# Mutating an antibody Fv against an AraC/XylS-type helix-turn-helix protein

The target was an HTH araC/xylS-type domain-containing protein from Actinomycetes.

Target sequence (residues written without a prefix): MLEIQARVRRLARATVGDPVHRYAGDDPALHQAVSMARHIARHFREPITVADVAAAANVHPTYAMTQFRKVVRTTIGDYVKLHRLAEARRLLVTTDLPASQVAAAAGFGSISRFYRVFTDACGTTPARFRHGRAL

Starting Fv (heavy chain H: and light chain L:, each numbered sequentially): VH: EVKLLESGGGLVKPGGSLKLSCTASGITLYSYLMSWVRQIPEKRLEWVASINLFGDTQYPDSVAGRFTISRDNVRNILYLQMSSLRSEDTALYYCARGFFMEYWGQGTLVTVSS VL: DIVMTQAAFSNPVTLGTSASISCRSTKSVVDDDGNILLYWYLQKPGQSPQLLIYQNYNRFSGVPNRFSSSGSGTDFTLRISRVEAEDVGVYYCAQNLDPFLTFGGGTKLEIK

The two are predicted to dock like this:
């Protein structure tokens, strides 16, 4: 959701930091969580595993899951889902692609999984979401 | 396993306000459609609010402008802020998770009476 | 709004026989993709509602296969084969054809 994405932006700015103020509290877990979040943002349209995300931050998958949840306040899986659903909503509004092509472009493995995940998270169907949003 | 528990119900006078809470264990709330549904004891179920992953909210006309659904993702708590309460708002209030409403809490009783 | 209508009581049934519970909607509950957005819930005495059937054809996890739902368009039937004592309660149908979720008035299942 927008709150989670806003949190990731604040964390990312903290890792870049003002040299005078931000490095007083530098934390490897913070840098690793930001690296994982950036990897997800770049690759969510492709098949992506917890192992892929952990490797991007050079950490073990068990540590990646625990620290990502602690720092970002959501799971790796849910953060991937957030990005995929945001992209699907964008494509539904800005294109006339059929639902199957929207699902594929957003990184979902099948139309049936897309429908289930979209409805369960968004509270409406892909078709009805598009209908409520004029191009 | 998802477990939902409502709280914050009680007796309130007409025109008053009350804030309900729903806590969850075993899963994050923001990842799913969350809803409030009310029931006059042994009578009809009525949906009263929903919030989705993106923070979009929906309400029926019967409560629109008086009820506000919200959540605290850090604490993993769902809320229903009720204002301008009327006697017809007296009901058992449930929180429910998912588009299919597959998980329900136990309910918290709100009584609006003089 | 789509109004869901149910009779308040089922015909009483003998344990081990079949029961049927009807639900009617004022408009079609089929979405643009052909999904039937019809749901069945059971509320046992003193309990909160529990999901039985979603999208007319699908049993929720842990629901026995003696529960099934049929129908299309505006008329739906929940069928319970081999009724057990634990099936006593009120059965609600609901539709979720956005934006407004609505429930039927509930049908109480009675055992002879």
């Amino acid at each position: 959701m927008l709150e989670i994405q806003a949190r990731v932006r604040r964390l990312a700015r903290a890792t870049v930091g003002d040299p005078v103020h931000r490095y007083a509290g530098d934390d490897p877990a913070l840098h690793q969580a930001v690296s994982m979040a950036r990897h997800i943002a770049r690759h969510f349209r492709e098949p992506i595993t917890v192992a892929d995300v952990a490797a991007a931050a050079n950490v073990h998958p068990t540590y990646a899951m625990t620290q990502f949840r602690k720092v970002v306040r959501t799971t790796i899986g849910d953060y991937v889902k957030l990005h995929r659903l945001a992209e699907a909503r964008r494509l539904l509004v800005t294109t006339d692609l059929p639902a199957s092509q929207v699902a594929a472009a957003a990184g979902f493995g099948s139309i049936s999984r897309f429908y289930r995940v979209f409805t369960d998270a968004c509270g409406t169907t892909p078709a009805r979401f598009r209908h409520g949003r004029a191009l | 396993e998802v477990k939902l528990l409502e709280s914050g119900g009680g007796l309130v006078k007409p025109g008053g306000s009350l804030k309900l809470s729903c806590t969850a264990s075993g899963i994050t709330l923001y990842s799913y459609l969350m809803s409030w549904v009310r029931q006059i004891p042994e009578k009809r179920l009525e949906w009263v609010a929903s919030i989705n992953l993106f923070g979009d909210t929906q309400y029926p006309d019967s409560v629109a402008g008086r009820f506000t659904i919200s959540r605290d993702n850090v604490r993993n708590i769902l809320y229903l802020q009720m204002s301008s309460l009327r006697s017809e708002d007296t009901a058992l209030y449930y929180c429910a998770r998912g588009f299919f409403m597959e998980y329900w809490g136990q309910g918290t009783l709100v009584t609006v009476s003089s | 709004d789509i109004v869901m209508t149910q009779a308040a009581f089922s015909n009483p049934v003998t344990l081990g026989t079949s029961a049927s519970i009807s639900c009617r909607s004022t408009k079609s509950v089929v979405d643009d993709d052909g999904n039937i957005l019809l749901y069945w819930y059971l509320q046992k005495p003193g309990q909160s509602p529990q999901l039985l059937i979603y999208q007319n054809y699908n049993r929720f996890s842990g629901v026995p296969n003696r529960f099934s739902s049929s129908g299309s368009g505006t008329d739906f039937t929940l069928r319970i084969s081999r009724v057990e004592a634990e099936d006593v309660g009120v059965y609600y149908c609901a539709q979720n054809l956005d934006p407004f979720l609505t429930f039927g008035g509930g049908t109480k299942l009675e055992i002879k």

All structures and effects described here are computed predictions, and real binding may differ.

## Mutant 1

H:p.Ser31Arg replaced a small CDR-H1 residue that formed a hydrogen bond with the target's Asp78. Predicted affinity was lower than for the starting design.

The arginine packed against Asp78 and formed a salt bridge with it, but H:Tyr30 stopped packing on Thr74, and H:Phe99 lost its backbone hydrogen bond to Asp120. Accommodating the long side chain probably cost more than the charge pair returned. The mutation was discarded.

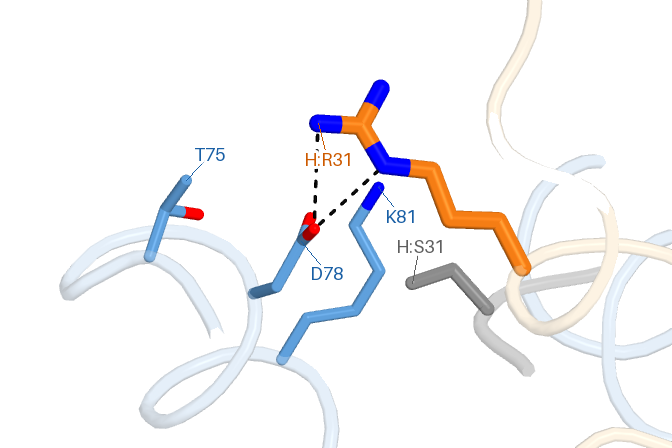
H:p.Ser31Arg near Thr75, Asp78 and Lys81, with the old side chain in gray, the new one in orange and target residues in blue. Throughout, dashed lines are the polar contacts of just the one model drawn; the text follows the consensus of the predictions, so the two can differ.

## Mutant 2

H:p.Tyr30Ser removed a CDR-H1 ring that lay against Ile4 and Thr74 and was hydrogen-bonded to the latter. The result was a large predicted loss, and the starting design stayed ahead.

The Fv could no longer be placed reliably on the target. Serine retains a hydroxyl group but has neither the reach nor the surface of tyrosine, which suggests that the ring helped to seat this loop.

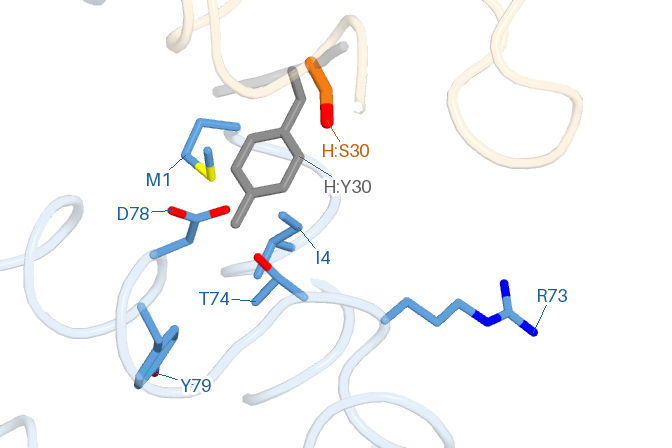
H:p.Tyr30Ser with target residues including Ile4, Arg73, Thr74 and Asp78.

## Mutant 3

H:p.Leu53Gln + H:p.Glu102Asp + L:p.Asp31Gly altered three loops. In CDR-H2, H:Leu53 packed on Leu82 and Ala121 and shared a backbone hydrogen bond with Ala121. H:Glu102 in CDR-H3 lay near the like-charged Asp120, and L:Asp31 in CDR-L1 was hydrogen-bonded to Tyr115. The combination was expected to reduce affinity and was not kept.

H:Gln53 held on to Ala121 but lost Leu82, while neighboring H:Phe54 lost Leu85 and Ala86. L:Gly31 made no lasting contact, and H:Tyr30 no longer packed on Thr74. H:Asp102 gained a salt bridge to Arg116, although H:Arg97 now also lay near that positive charge. New packing on Arg116 and Tyr115 did not compensate. A polar residue at the hydrophobic patch was a plausible cause, but no mutation was tested alone.

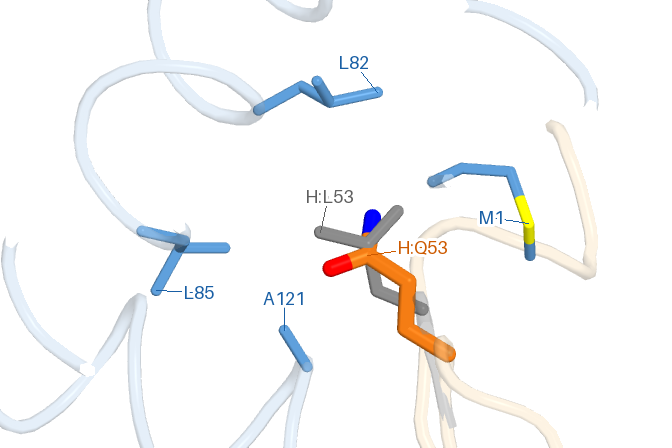
H:p.Leu53Gln with the target's Leu82, Leu85 and Ala121.

## Mutant 4

In H:p.Tyr32Leu + H:p.Asp56Asn + L:p.Asp31Asn, the original residues respectively packed on Asp120 from CDR-H1, formed a salt bridge with Arg89 from CDR-H2, and hydrogen-bonded to Tyr115. Predicted affinity was much lower, so all three mutations were dropped.

No dependable binding arrangement emerged. Leucine lacks a flat aromatic face, and asparagine resembles aspartate in shape but lacks its charge. Any of these differences could have contributed.

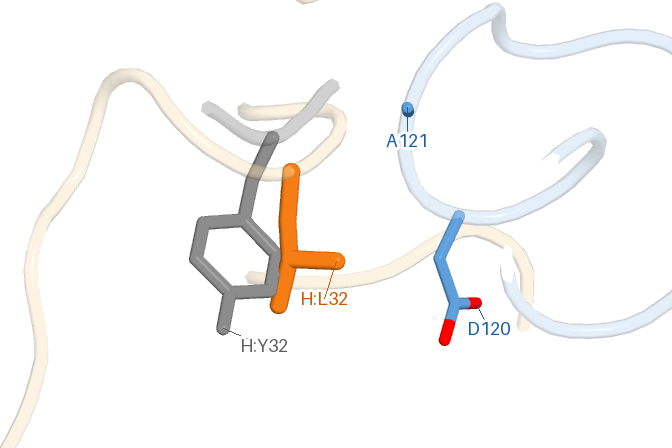
H:p.Tyr32Leu beside the target's Asp120 and Ala121.

## Mutant 5

H:p.Phe99Thr changed a CDR-H3 residue that rested on Thr119 and Gly123, where a target helix runs into a loop, and whose backbone hydrogen-bonded to Asp120. This mutation was expected to reduce affinity sharply and was rejected.

The position of the Fv became uncertain. Glycine leaves the target backbone exposed for a flat ring to cover, and the short, branched threonine was probably a poor substitute.

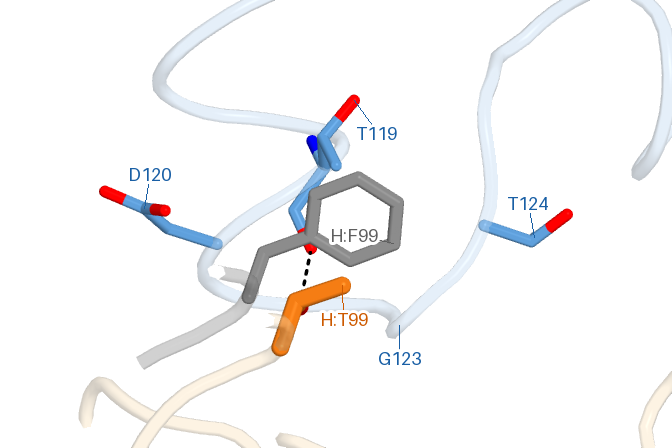
H:p.Phe99Thr opposite Thr119, Asp120, Gly123 and Thr124.

## Mutant 6

H:p.Phe99Gln put a flexible, polar side chain in place of the same ring over Thr119 and Gly123. A predicted loss followed, though a smaller one than with threonine, and phenylalanine was retained.

The Fv shifted on the target. H:Gln99 packed on and hydrogen-bonded to Thr119, and framework residue H:Asn73 gained a backbone hydrogen bond to Glu3, but position 99 lost its contacts with Gly123 and Asp120. The added polar interactions apparently could not replace the fit of the ring.

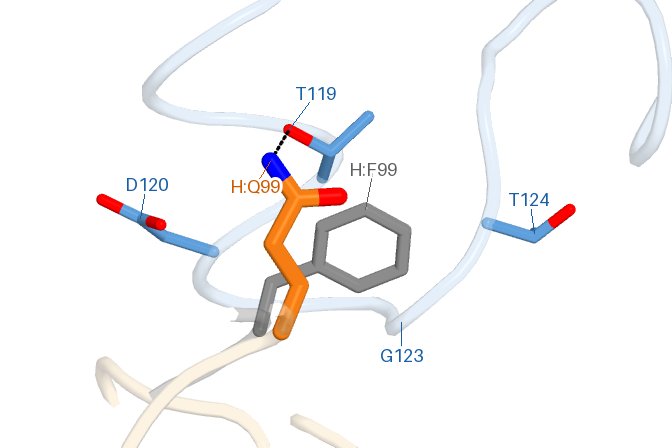
H:p.Phe99Gln with target residues Thr119, Asp120, Gly123 and Thr124.

## Mutant 7

L:p.Asn35Tyr replaced a CDR-L1 residue that both packed on and hydrogen-bonded to Tyr115. Predicted affinity was higher, and this mutant became the best design so far.

L:Tyr35 packed on Tyr115 without the hydrogen bond. An aromatic partner probably suited this helix-borne ring better than a small amide, whose hydrogen bond had to compete with water.

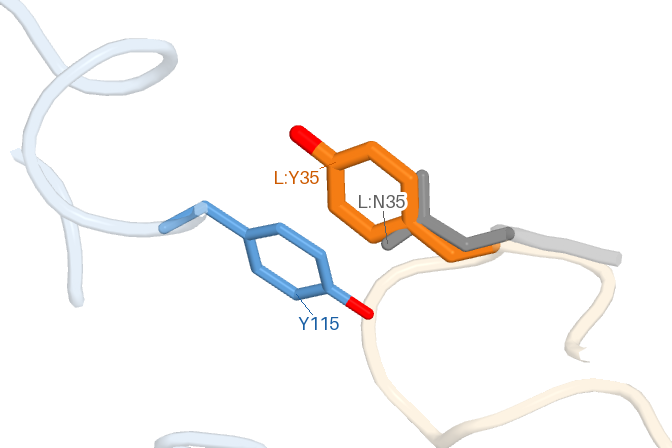
L:p.Asn35Tyr next to the target's Tyr115.

## Mutant 8

H:p.Tyr30Thr + H:p.Ser31Asp + L:p.Asp31Asn was built on mutant 7. There, H:Tyr30 packed on and hydrogen-bonded to Thr74, H:Ser31 bonded to Asp78, and L:Asp31 bonded to Tyr115 while touching Thr125. Predicted affinity fell far below that of the best design so far, and the set was discarded.

The complex had no well-defined arrangement. Loss of the H:Tyr30 ring echoed mutant 2, and H:Asp31 may have been repelled by Asp78, but the individual effects could not be separated.

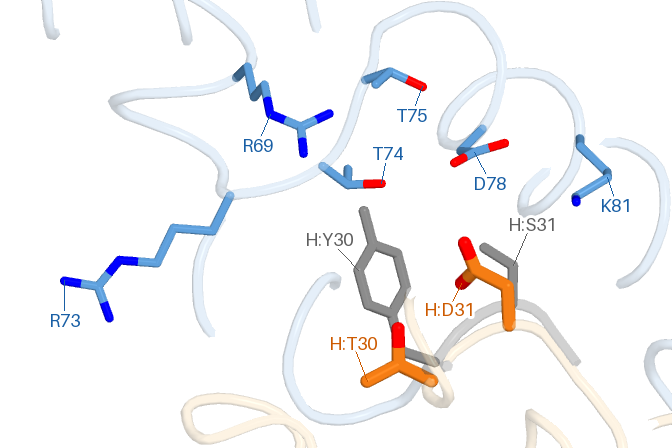
H:p.Ser31Asp + H:p.Tyr30Thr with target residues including Thr74, Asp78 and Lys81.

## Mutant 9

H:p.Phe99Ile substituted an aliphatic side chain for the ring, which in mutant 7 covered Thr119, Gly123 and Thr124 while its backbone bonded to Asp120. The predicted loss was large, leaving mutant 7 in place.

H:Ile99 kept the backbone bond and packed on Thr119, Asp120 and Gly123, though not Thr124, and L:Asp98 gained packing on Arg128. These contacts did not explain so large a loss. Taken together, the threonine, glutamine and isoleucine results suggested a need for a flat ring, with branching near the backbone especially unfavorable.

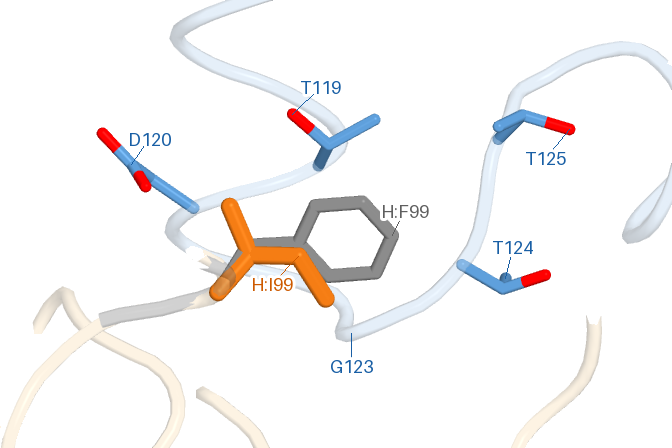
H:p.Phe99Ile facing Thr119, Asp120, Gly123, Thr124 and Thr125.

## Mutant 10

H:p.Gly98Arg added a long, positive side chain at a CDR-H3 position that only grazed Asp120. It was expected to reduce affinity greatly and was not carried forward.

Despite the prospect of a salt bridge, no reliable complex was obtained. There may have been no room for arginine, or the loop may have needed glycine's flexibility to position H:Phe99.

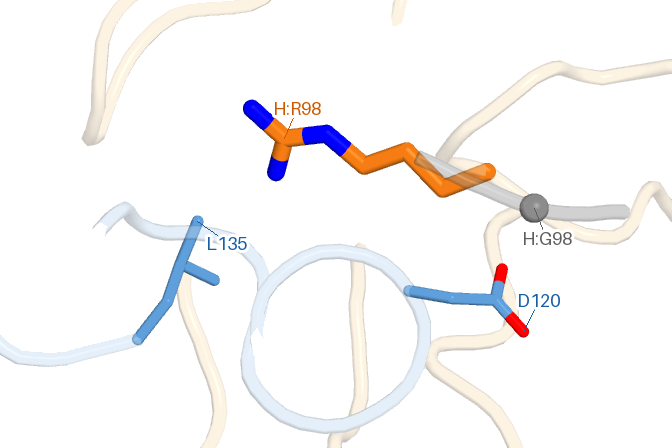
H:p.Gly98Arg with the target's Asp120 and Leu135.

## Mutant 11

H:p.Asn52Lys + H:p.Asp56Tyr + L:p.Gln55Tyr changed CDR-H2 and CDR-L2. H:Asn52 packed on Cys122 and hydrogen-bonded to its backbone, H:Asp56 paired with Arg89, and L:Gln55 brushed Tyr115. Predicted affinity was lower, so mutant 7 remained the best design so far.

H:Lys52 packed on Cys122 and Gly123 without the hydrogen bond, H:Tyr56 touched Leu135 in place of Arg89, and L:Tyr55 scarcely reached Thr119. H:Phe54 lost Cys122, while CDR-H1 exchanged Thr74 for contacts with Ile4 and Lys81. Giving up two polar anchors in CDR-H2 was a likely cause, although neither change was isolated.

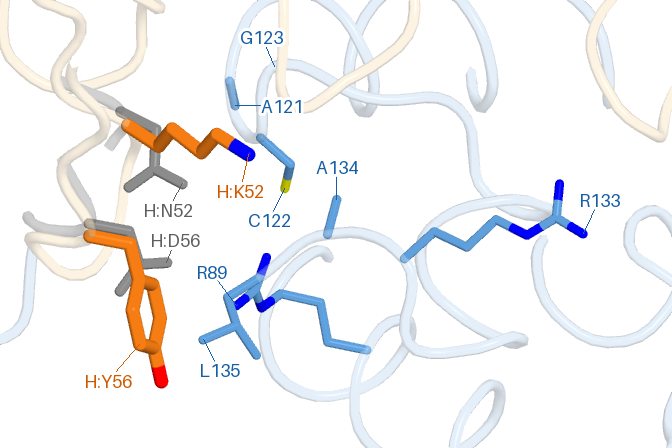
H:p.Asn52Lys + H:p.Asp56Tyr with target residues including Arg89, Cys122, Gly123 and Leu135.

## Mutant 12

H:p.Asp56Glu lengthened the acidic partner of Arg89 by one methylene group. The mutation was expected to enhance affinity, and it joined L:p.Asn35Tyr in the best design so far.

H:Glu56 formed the same salt bridge, so no new contact accounted for the gain. Its extra reach may have allowed the charges to meet with less strain.

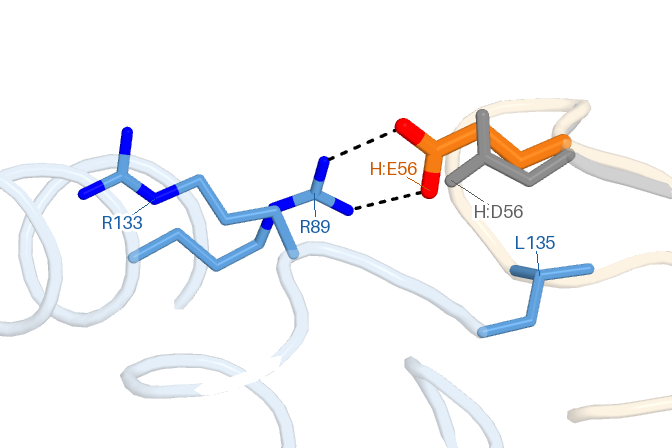
H:p.Asp56Glu with the target's Arg89, Arg133 and Leu135.

## Mutant 13

L:p.Leu97Tyr altered a CDR-L3 residue whose backbone hydrogen-bonded to Arg128. Predicted affinity was essentially unchanged, and mutant 12 was retained.

L:Tyr97 preserved that bond, added another and packed on Arg128. Aromatic rings often pair well with arginine, but here the cost of immobilizing and desolvating the side chains may have canceled the benefit.

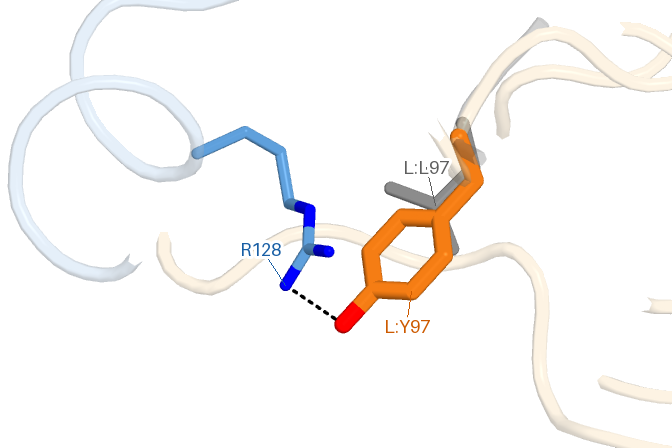
L:p.Leu97Tyr alongside the target's Arg128.

## Mutant 14

H:p.Tyr32Trp + H:p.Leu53Met + L:p.Leu97Tyr was made from mutant 12. H:Tyr32 packed on Asp120, H:Leu53 packed on Leu82 and Ala121 with backbone bonds to Met1 and Ala121, and L:Leu97 bonded to Arg128 through its backbone. Together the mutations gave a predicted gain, and all three were kept.

H:Trp32 still packed on Asp120, now joined by H:Phe99. H:Met53 lost the Met1 bond but preserved the Leu82 and Ala121 contacts and reached Lys81. L:Tyr97 added packing on Arg128. A broader ring and a flexible hydrophobic side chain may have filled the interface more closely. Because L:p.Leu97Tyr had been neutral alone, the heavy-chain pair was the likelier source of the gain, but neither member could be credited individually.

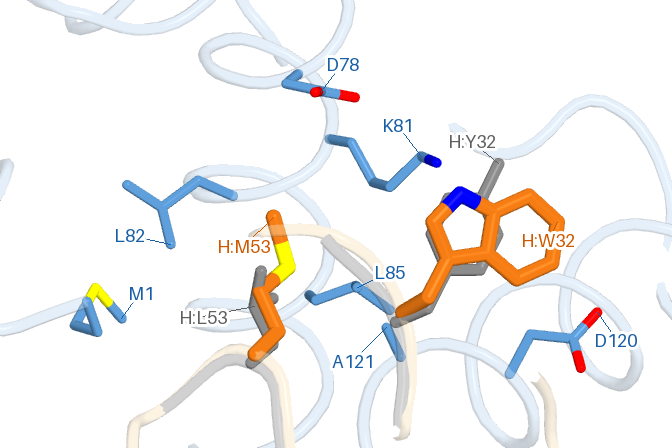
H:p.Leu53Met + H:p.Tyr32Trp with target residues including Lys81, Leu82, Asp120 and Ala121.

## The final design

Mutant 14 was the best design overall. It carried H:p.Tyr32Trp + H:p.Leu53Met + H:p.Asp56Glu + L:p.Asn35Tyr + L:p.Leu97Tyr. Its interface was modelled with confidence, and its predicted affinity was much higher than that of the starting Fv.

Final sequence: VH: EVKLLESGGGLVKPGGSLKLSCTASGITLYSWLMSWVRQIPEKRLEWVASINMFGETQYPDSVAGRFTISRDNVRNILYLQMSSLRSEDTALYYCARGFFMEYWGQGTLVTVSS VL: DIVMTQAAFSNPVTLGTSASISCRSTKSVVDDDGYILLYWYLQKPGQSPQLLIYQNYNRFSGVPNRFSSSGSGTDFTLRISRVEAEDVGVYYCAQNYDPFLTFGGGTKLEIK

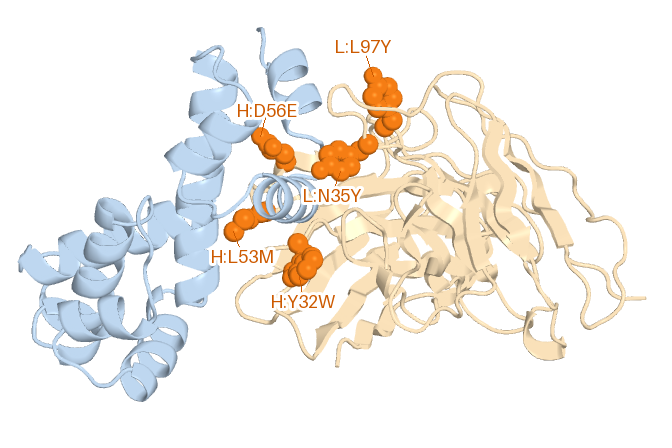
The whole final complex, with the target in pale blue, the binder in pale orange and the side chains that differ from the start as orange spheres.

## What the target wants from a binder

The predictions favored close coverage of the stretch from Thr119 to Thr124, with phenylalanine at H:99, glycine before it and an aromatic residue at H:32. Backbone hydrogen bonds from H:Leu33, H:Met53 and H:Phe99, together with the bond from H:Asn52 to Cys122, secured this region in the model.

The helix carrying Leu82, Leu85 and Ala86 suited hydrophobic residues at H:53 and H:54, while Arg89 favored an acid at H:56, preferably glutamate. Asp78 suited a small, neutral hydrogen-bonding residue at H:31. Tyrosine was favored at H:30, although it ended up packing on Ile4 rather than Thr74. On the light chain, Tyr115 favored an aromatic partner at L:35 and kept its hydrogen bond with L:Asp31, whereas Arg128 accepted either leucine or tyrosine at L:97.

The predictions argued against shrinking H:Tyr30, replacing the ring at H:99, or placing arginine at H:31 or H:98 merely because an acid lay nearby. With less certainty, since these changes came only in combinations, they also disfavored a polar residue at H:53 and loss of the charge at H:56.